# Fitting a helical minibinder to a core-binding domain

A phenylalanine projects from a helix of the target, a core-binding (CB) domain-containing protein from Fodinibius, offering its aromatic ring to an 83-residue minibinder. All structures and binding effects described here were computed, and none was measured.

Target sequence: MAQSPLLSKMRTEIRRQQYSYFTERAYIKWVVQFVKYHNMQHPSELDEEDVLRFLIYLEENKEYSLPIQKQALCALLFLYDRILNKPLKTLSRPQVFES

Starting binder sequence: MDLKNLTAEQFEEIVKEYDKIRAKRLGEPDEELGRKMVSAALSFDDDDDLIDYLKKELGVSKEDVDIFLLVLAEKLDKFFKKQ

Co-folded model of the target and the binder:
Amino acid sequence: MAQSPLLSKMRTEIRRQQYSYFTERAYIKWVVQFVKYHNMQHPSELDEEDVLRFLIYLEENKEYSLPIQKQALCALLFLYDRILNKPLKTLSRPQVFES
Amino acid sequence: MDLKNLTAEQFEEIVKEYDKIRAKRLGEPDEELGRKMVSAALSFDDDDDLIDYLKKELGVSKEDVDIFLLVLAEKLDKFFKKQ
């Protein structure tokens, strides 16, 4: 997992978009956690419902504030939009985290 | 890295956000520890050195170090990232 072509491509694109090293570390960590949550399934085989399920799992753990949960969403939106070319239509809307 | 450009207000915002998460996880706030962690982040150029310091000198668990770095990333993006 840590050495996969997916993660390598993600690091390259994060750097091309001029994100900070801290953001790169955070996004990679979120993608790894997402893959682990789904039993090491490749994200290309997962869909928007699977992303939503992971986000609900994060919320239920109560370890993370809303801004950090949004960071997780941003990492997965980046993955699907920029790396997999499978944009997440519903979750990309700004009101996803509005109560 | 833009850590050197933090205002005092931004510094305190990072401390408060991290401490909010920490208090939920551990049942007790410790903003002074949070300030030490952000100050350490200002002092180290290498993530591995920073992580080692937080774990060994400040006694912070691996899990809480990871959470701190997530908070730091989120706040730096908020403060300095283009839209």
């Amino acid at each position: 997992m840590a050495q996969s072509p997916l993660l390598s491509k993600m690091r390259t694109e994060i750097r091309r978009q001029q994100y900070s090293y801290f953001t790169e570390r955070a996004y990679i960590k979120w993608v790894v956690q997402f893959v682990k949550y789904h039993n090491m399934q490749h994200p290309s085989e997962l869909d928007e419902e699977d992303v939503l399920r992971f986000l609900i799992y994060l919320e239920e753990n109560k370890e993370y504030s809303l801004p950090i949960q949004k960071q997780a969403l941003c990492a997965l939106l980046f993955l699907y939009d920029r790396i997999l070319n499978k944009p997440l239509k519903t979750l990309s809307r700004p009101q996803v985290f509005e109560s | 890295m833009d850590l050197k450009n933090l205002t005092a207000e931004q510094f305190e915002e990072i401390v408060k956000e991290y401490d909010k998460i920490r208090a939920k996880r551990l049942g007790e706030p410790d903003e002074e520890l949070g300030r030490k962690m952000v100050s350490a982040a200002l002092s180290f150029d290498d993530d591995d050195d920073l992580i080692d310091y937080l774990k060994k000198e400040l006694g912070v668990s691996k899990e809480d170090v990871d959470i701190f770095l997530l908070v730091l990333a989120e706040k730096l993006d908020k403060f300095f990232k283009k839209q």

In the starting model, that ring, Phe22, was surrounded by the binder's Met1, Leu3, Leu72, Ala73 and Leu76. The binder's fourth helix provided most of the interface, and its first helix reached the target loop containing Glu63 and Ser65. Every mutation below was made in the binder, and each variant was compared with its parent, the best design up to that point.

## Glutamate 17 to glutamine

Glu17, in the first helix, formed a hydrogen bond with the target's Ser65. The predicted consequence of changing it to glutamine was weakened binding. The variant could not be placed reliably on the target and was set aside. An amide can still form hydrogen bonds, but a carboxylate is the stronger acceptor, which may have mattered in this arrangement.

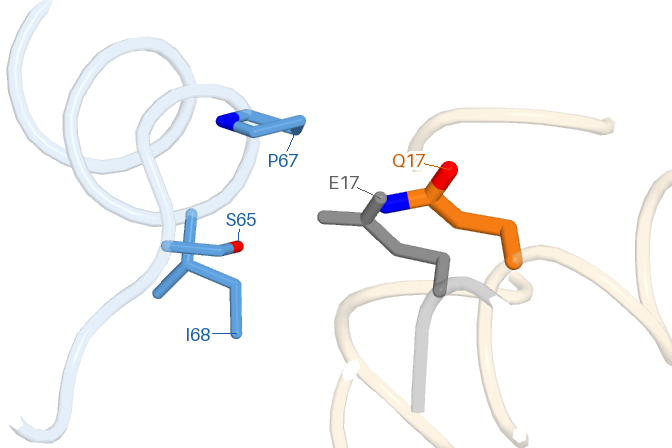
Glutamate 17 to glutamine near the target's Ser65, Pro67 and Ile68, with the old side chain gray, the new one orange and target residues blue. Each close-up shows one of several predicted models, with close polar atoms joined by dashes; a bond that most other predictions lack is treated as absent in the text.

## Isoleucine 21 to methionine and alanine 73 to lysine

Ile21, in the first helix, rested against the target's Ser65, and Ala73, in the fourth, against Phe22. With methionine and lysine in their places, the complex was expected to be far less stable. No dependable binding geometry emerged, and the parent was retained. A long, charged lysine may have crowded the ring, although the methionine could also have contributed.

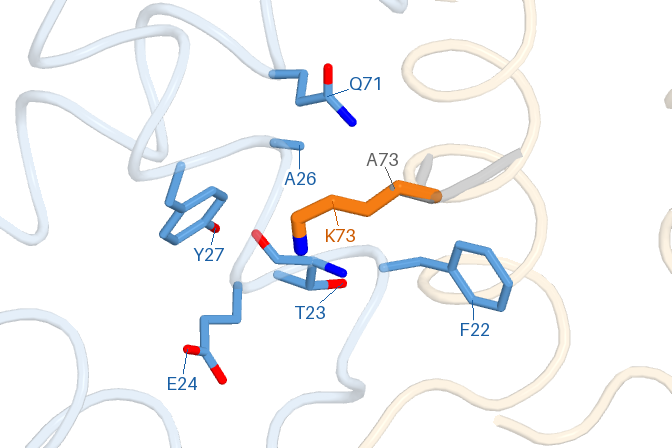
Alanine 73 to lysine, overlaid on the parent's pose, near the target's Phe22, Thr23 and Ala26.

## Glutamate 17 to valine and leucine 70 to methionine

Besides Glu17 and its bond to the target's Ser65, this variant altered Leu70 of the fourth helix, which touched Ala26 and Trp30 and hydrogen-bonded through its backbone to Gln71. The valine and methionine together were a predicted loss for binding. Their contacts remained uncertain, and neither was kept. Like glutamine, valine removed the carboxylate at position 17, a possible common cause that left methionine's role unresolved.

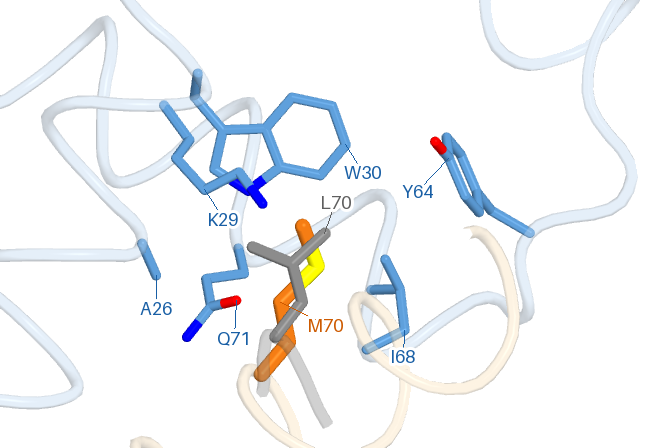
Leucine 70 to methionine beside the target's Ala26, Trp30 and Gln71.

## Arginine 25 to glutamine

The next variant placed glutamine at Arg25, a first-helix residue lying against the target's Glu63. Modelled binding was greatly enhanced, and this became the parent.

Gln25 only grazed the target's Ser65, Leu66 and Pro67, but the whole binder shifted. Its Asp47 gained a hydrogen bond to Tyr21, Leu69 reached Phe22, and Leu70 met Pro67. Meanwhile, its Glu17 and Ile21 left Ser65, and Asp66 no longer pressed against Lys29. The shorter, neutral side chain probably allowed a better overall seating, since its own slight contacts hardly explained the gain.

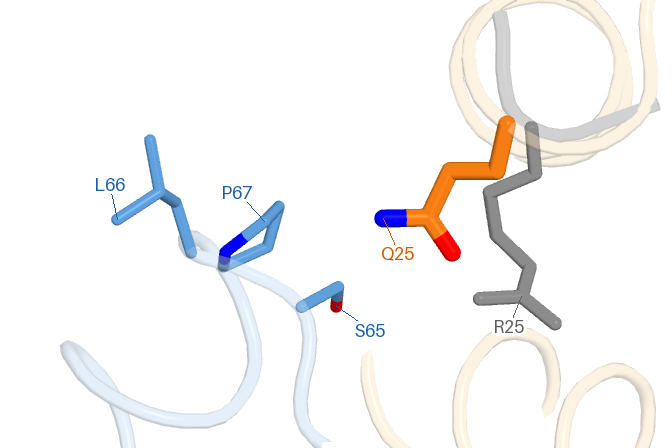
Arginine 25 to glutamine, with the earlier binder overlaid on the new pose, near the target's Ser65, Leu66 and Pro67.

## Lysine 81 to arginine

Lys81, in the binder's C-terminal tail, lay along the target's Gln17, Gln18 and Tyr19. With arginine there, predicted binding moved neither clearly up nor down, and the parent stood. Arg81 still touched Gln18 and Tyr19 and added hydrogen bonds to the side chain and backbone of Gln17. At this edge of the interface, such bonds may have done little more than replace those with water.

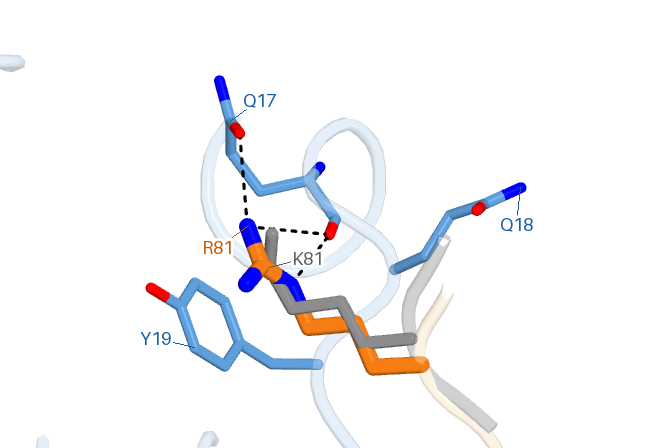
Lysine 81 to arginine alongside the target's Gln17, Gln18 and Tyr19.

## Isoleucine 51 to phenylalanine and leucine 72 to tryptophan

Ile51, in the third helix, just brushed the target's Arg25, while Leu72, in the fourth, touched Phe22. The computed consequence of introducing phenylalanine and tryptophan was much weaker binding. The variant lacked a well-defined placement and was dropped. Either large ring might have overfilled its space, pushing against the target or the binder's own helices.

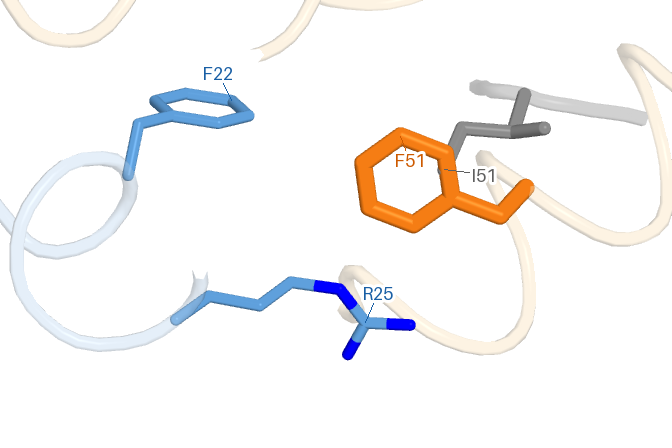
Isoleucine 51 to phenylalanine near the target's Phe22 and Arg25.

## Leucine 70 to arginine and leucine 72 to isoleucine

In the parent, Leu70 contacted the target's Pro67, Ile68 and Gln71, and Leu72 contacted Phe22. Once the binder acquired arginine and isoleucine, respectively, the complex was predicted to be much less stable. Its arrangement was unresolved, and both leucines stayed. Arginine would have brought charge to a largely nonpolar patch, while isoleucine's branching near the backbone could have altered the fit around Phe22.

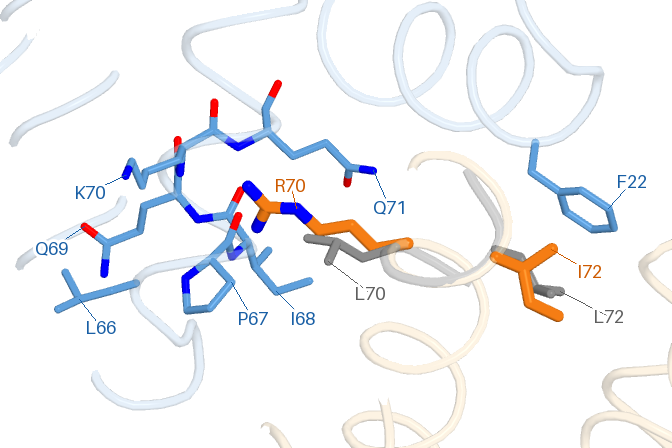
Leucine 70 to arginine and leucine 72 to isoleucine, overlaid on the parent's pose, near the target's Phe22, Pro67, Ile68 and Gln71.

## Aspartate 47 to methionine and aspartate 77 to asparagine

Asp47, in the third helix, hydrogen-bonded to the target's Tyr21 and formed a salt bridge with its Arg25. Asp77, in the fourth, touched Tyr19 and hydrogen-bonded to Thr23 and to both the backbone and side chain of Ser20. Substituting methionine and asparagine was a large predicted loss for binding. No trustworthy complex resulted, and the pair was discarded. A carboxylate suits the cluster of donors facing position 77, so asparagine was a plausible cause, though it was never tested alone.

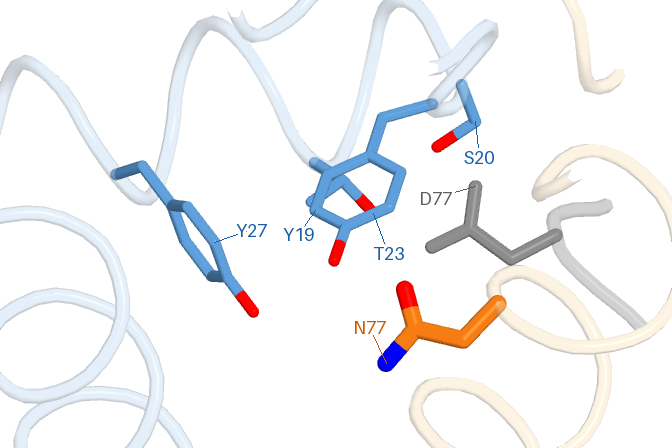
Aspartate 77 to asparagine facing the target's Tyr19, Ser20 and Thr23.

## Leucine 70 to arginine and leucine 72 to phenylalanine

Arginine again replaced Leu70, beside the target's Pro67, Ile68 and Gln71, while phenylalanine replaced Leu72, beside Phe22. Computed binding was sharply diminished. With no convincing fit, this variant was also left behind. The arginine could have accounted for both results in which it appeared, but Leu72 changed each time too, so the effects were inseparable.

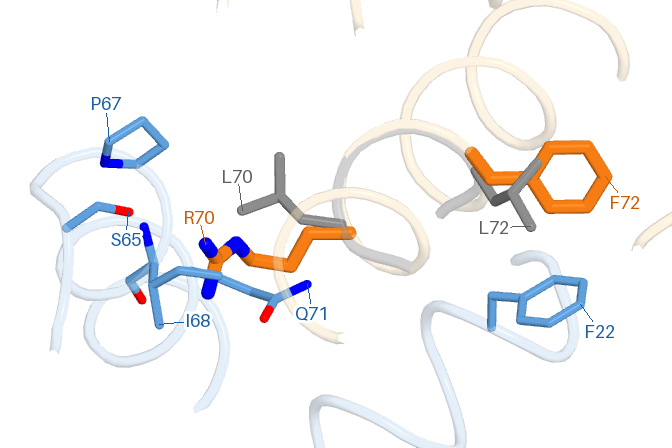
Leucine 70 to arginine and leucine 72 to phenylalanine, overlaid on the parent's pose, near the target's Phe22, Pro67, Ile68 and Gln71.

## Aspartate 47 to glutamate and isoleucine 67 to phenylalanine

Asp47, partner of the target's Tyr21 and Arg25, was lengthened to glutamate, and Ile67, a fourth-helix residue skimming Ile68, became phenylalanine. In the model, binding moved steeply downward. The binder's position was uncertain, and the parent remained. Preserving the negative charge was not enough: the extra reach may have been awkward, or the new ring may have disturbed the packing.

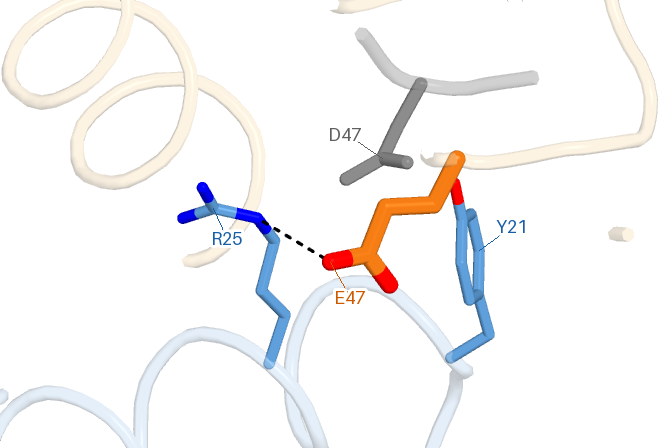
Aspartate 47 to glutamate beside the target's Tyr21 and Arg25.

## Lysine 24 to methionine and lysine 81 to arginine

Lys24, in the first helix, had no lasting contact with the target, while Lys81 lay along Gln17, Gln18 and Tyr19. The predicted consequence of changing them to methionine and arginine was strengthened binding, and both were carried forward.

Met24 settled against the target's Pro67, joined by the binder's Ile21, and Arg81 again bonded to Gln17. The binder's Gln25 now touched Tyr64 and hydrogen-bonded to the backbone of Glu63, although its Asp47 lost the hydrogen bond to Tyr21 and its Leu76 left Ser20. Because Arg81 alone had changed little in the same parent, methionine was the likelier source of the gain, presumably by covering the nonpolar proline ring.

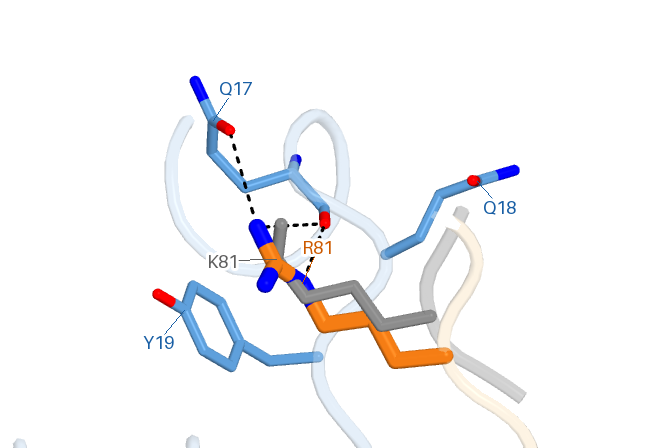
Lysine 81 to arginine next to the target's Gln17, Gln18 and Tyr19.

## Aspartate 47 to proline and arginine 81 to glutamate

Asp47 now touched the target's Tyr21 and Phe22 and retained its salt bridge to Arg25, while Arg81 bonded to Gln17. With proline and glutamate substituted, the complex was expected to be about as stable as before, and the parent was kept.

Pro47 maintained contact with both aromatic rings, whereas Glu81 made no persistent contact. The binder's Asp48 exchanged a salt bridge with the target's Arg25 for a hydrogen bond to Tyr21, and its Lys55 approached that arginine's like charge. The lost polar links were apparently dispensable, unless gains elsewhere offset them.

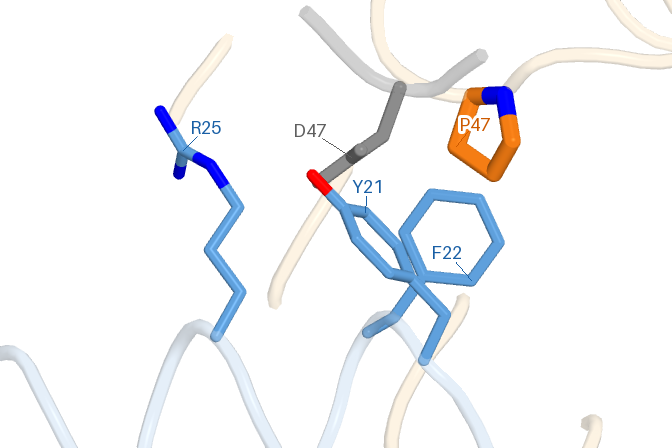
Aspartate 47 to proline near the target's Tyr21, Phe22 and Arg25.

## Glutamate 74 to tryptophan

Glu74, in the fourth helix, had no consistent target contact in this parent. Tryptophan there was a severe predicted loss for binding. The variant found no reliable position and was not retained. Lost contacts could not explain this, but the bulky indole may have lacked room near the target's Pro67 and Ile68.

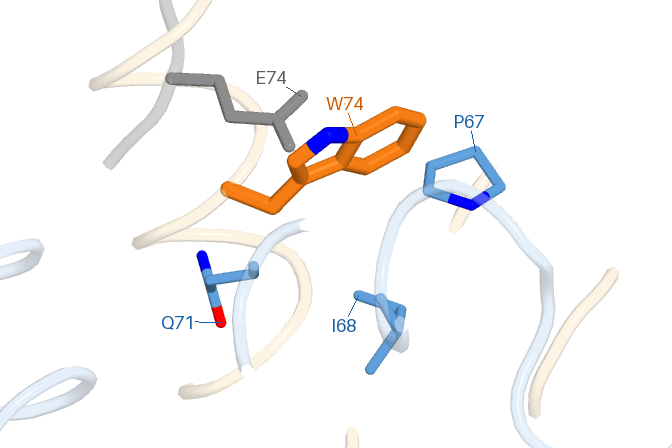
Glutamate 74 to tryptophan near the target's Pro67, Ile68 and Gln71.

## Alanine 73 to proline

Proline was next examined at Ala73, which nestled against the target's Phe22 and Thr23 and hydrogen-bonded to Thr23 through its backbone. Predicted binding was greatly diminished. No clear complex formed in the model, and alanine stayed. Proline probably distorted the main binding helix. Together with the earlier lysine variant, this suggested a need for a small, helix-compatible residue.

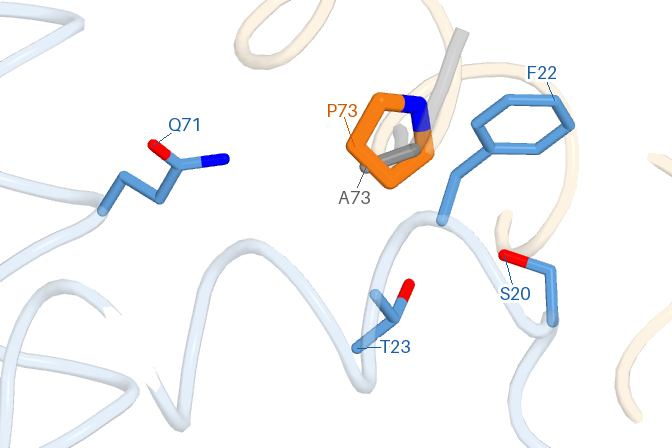
Alanine 73 to proline beside the target's Phe22 and Thr23.

## Aspartate 2 to glycine and aspartate 47 to isoleucine

Asp2, near the N-terminus, made no regular target contact, while Asp47 touched Tyr21 and Phe22 and paired with the target's Arg25. With glycine and isoleucine in their places, modelled binding moved upward, and the variant became the parent.

Gly2 remained uninvolved, but Ile47 lay against the target's Tyr21, Phe22 and Arg25. The salt bridges from binder positions 47 and 48 disappeared, as did the packing of the binder's Gln25 against Ser65. A compact hydrophobic group may have suited these rings better than a charge, consistent with proline being tolerated and the longer methionine and glutamate appearing in poorer variants. All of these came with second mutations, however, and a contribution from glycine could not be excluded.

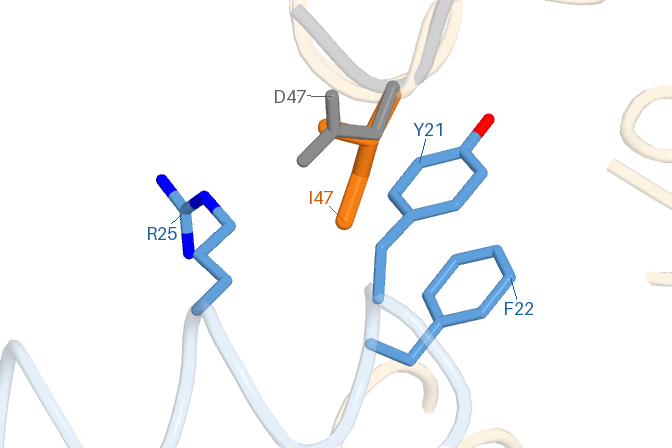
Aspartate 47 to isoleucine beside the target's Tyr21, Phe22 and Arg25.

## Valine 38 to phenylalanine

Val38, in the second helix, lay away from the target. The predicted consequence of changing it to phenylalanine was essentially preserved binding. The ring likewise stayed out of the interface, which probably explained the indifference, and valine was retained.

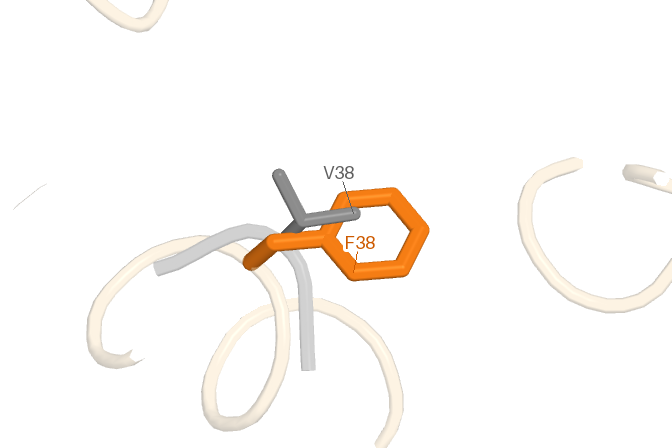
Valine 38 to phenylalanine, with no target residue near enough to be drawn.

## What the predictions favored

The best design combined Gly2, Met24, Gln25, Ile47 and Arg81. It was predicted to bind far better than the starting binder, with a confidently modelled interface.

Final binder sequence: MGLKNLTAEQFEEIVKEYDKIRAMQLGEPDEELGRKMVSAALSFDDIDDLIDYLKKELGVSKEDVDIFLLVLAEKLDKFFRKQ

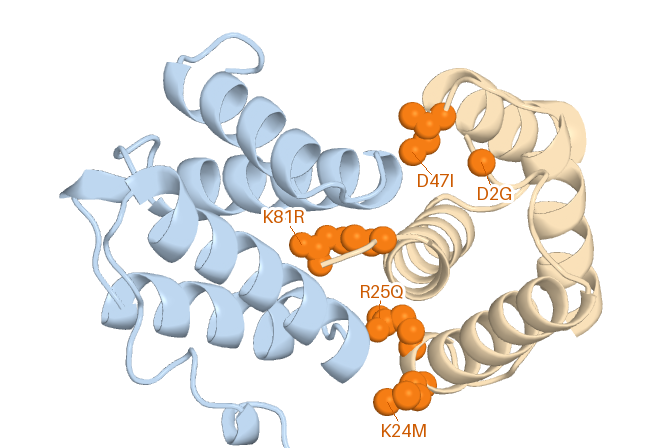
The whole final complex, with the target pale blue, the binder pale orange and side chains that differ from the start shown as orange spheres.

The predictions favored a close nonpolar enclosure of the target's Phe22, built from the binder's Met1, Leu3, Ile47, Leu69, Leu72, Ala73 and Leu76. A second hydrophobic patch, the target's Pro67 and Ile68, was covered by the binder's Ile21, Met24 and Leu70.

Polar groups suited the neighboring loops. Glutamine at binder position 25, the largest predicted gain, ultimately bonded to the target's Ser65 and the backbone of Glu63, while the binder's Asp77 engaged Ser20 and Thr23. Position 81 appeared more forgiving, and salt bridges to the target's Arg25 seemed optional.

The models argued against arginine at binder position 25, proline at 73 and tryptophan at 74. Less certainly, because the mutations came in pairs, they disfavored charge at 70 or 73, aromatic bulk at 51, 67 or 72, and loss of the carboxylate at 77.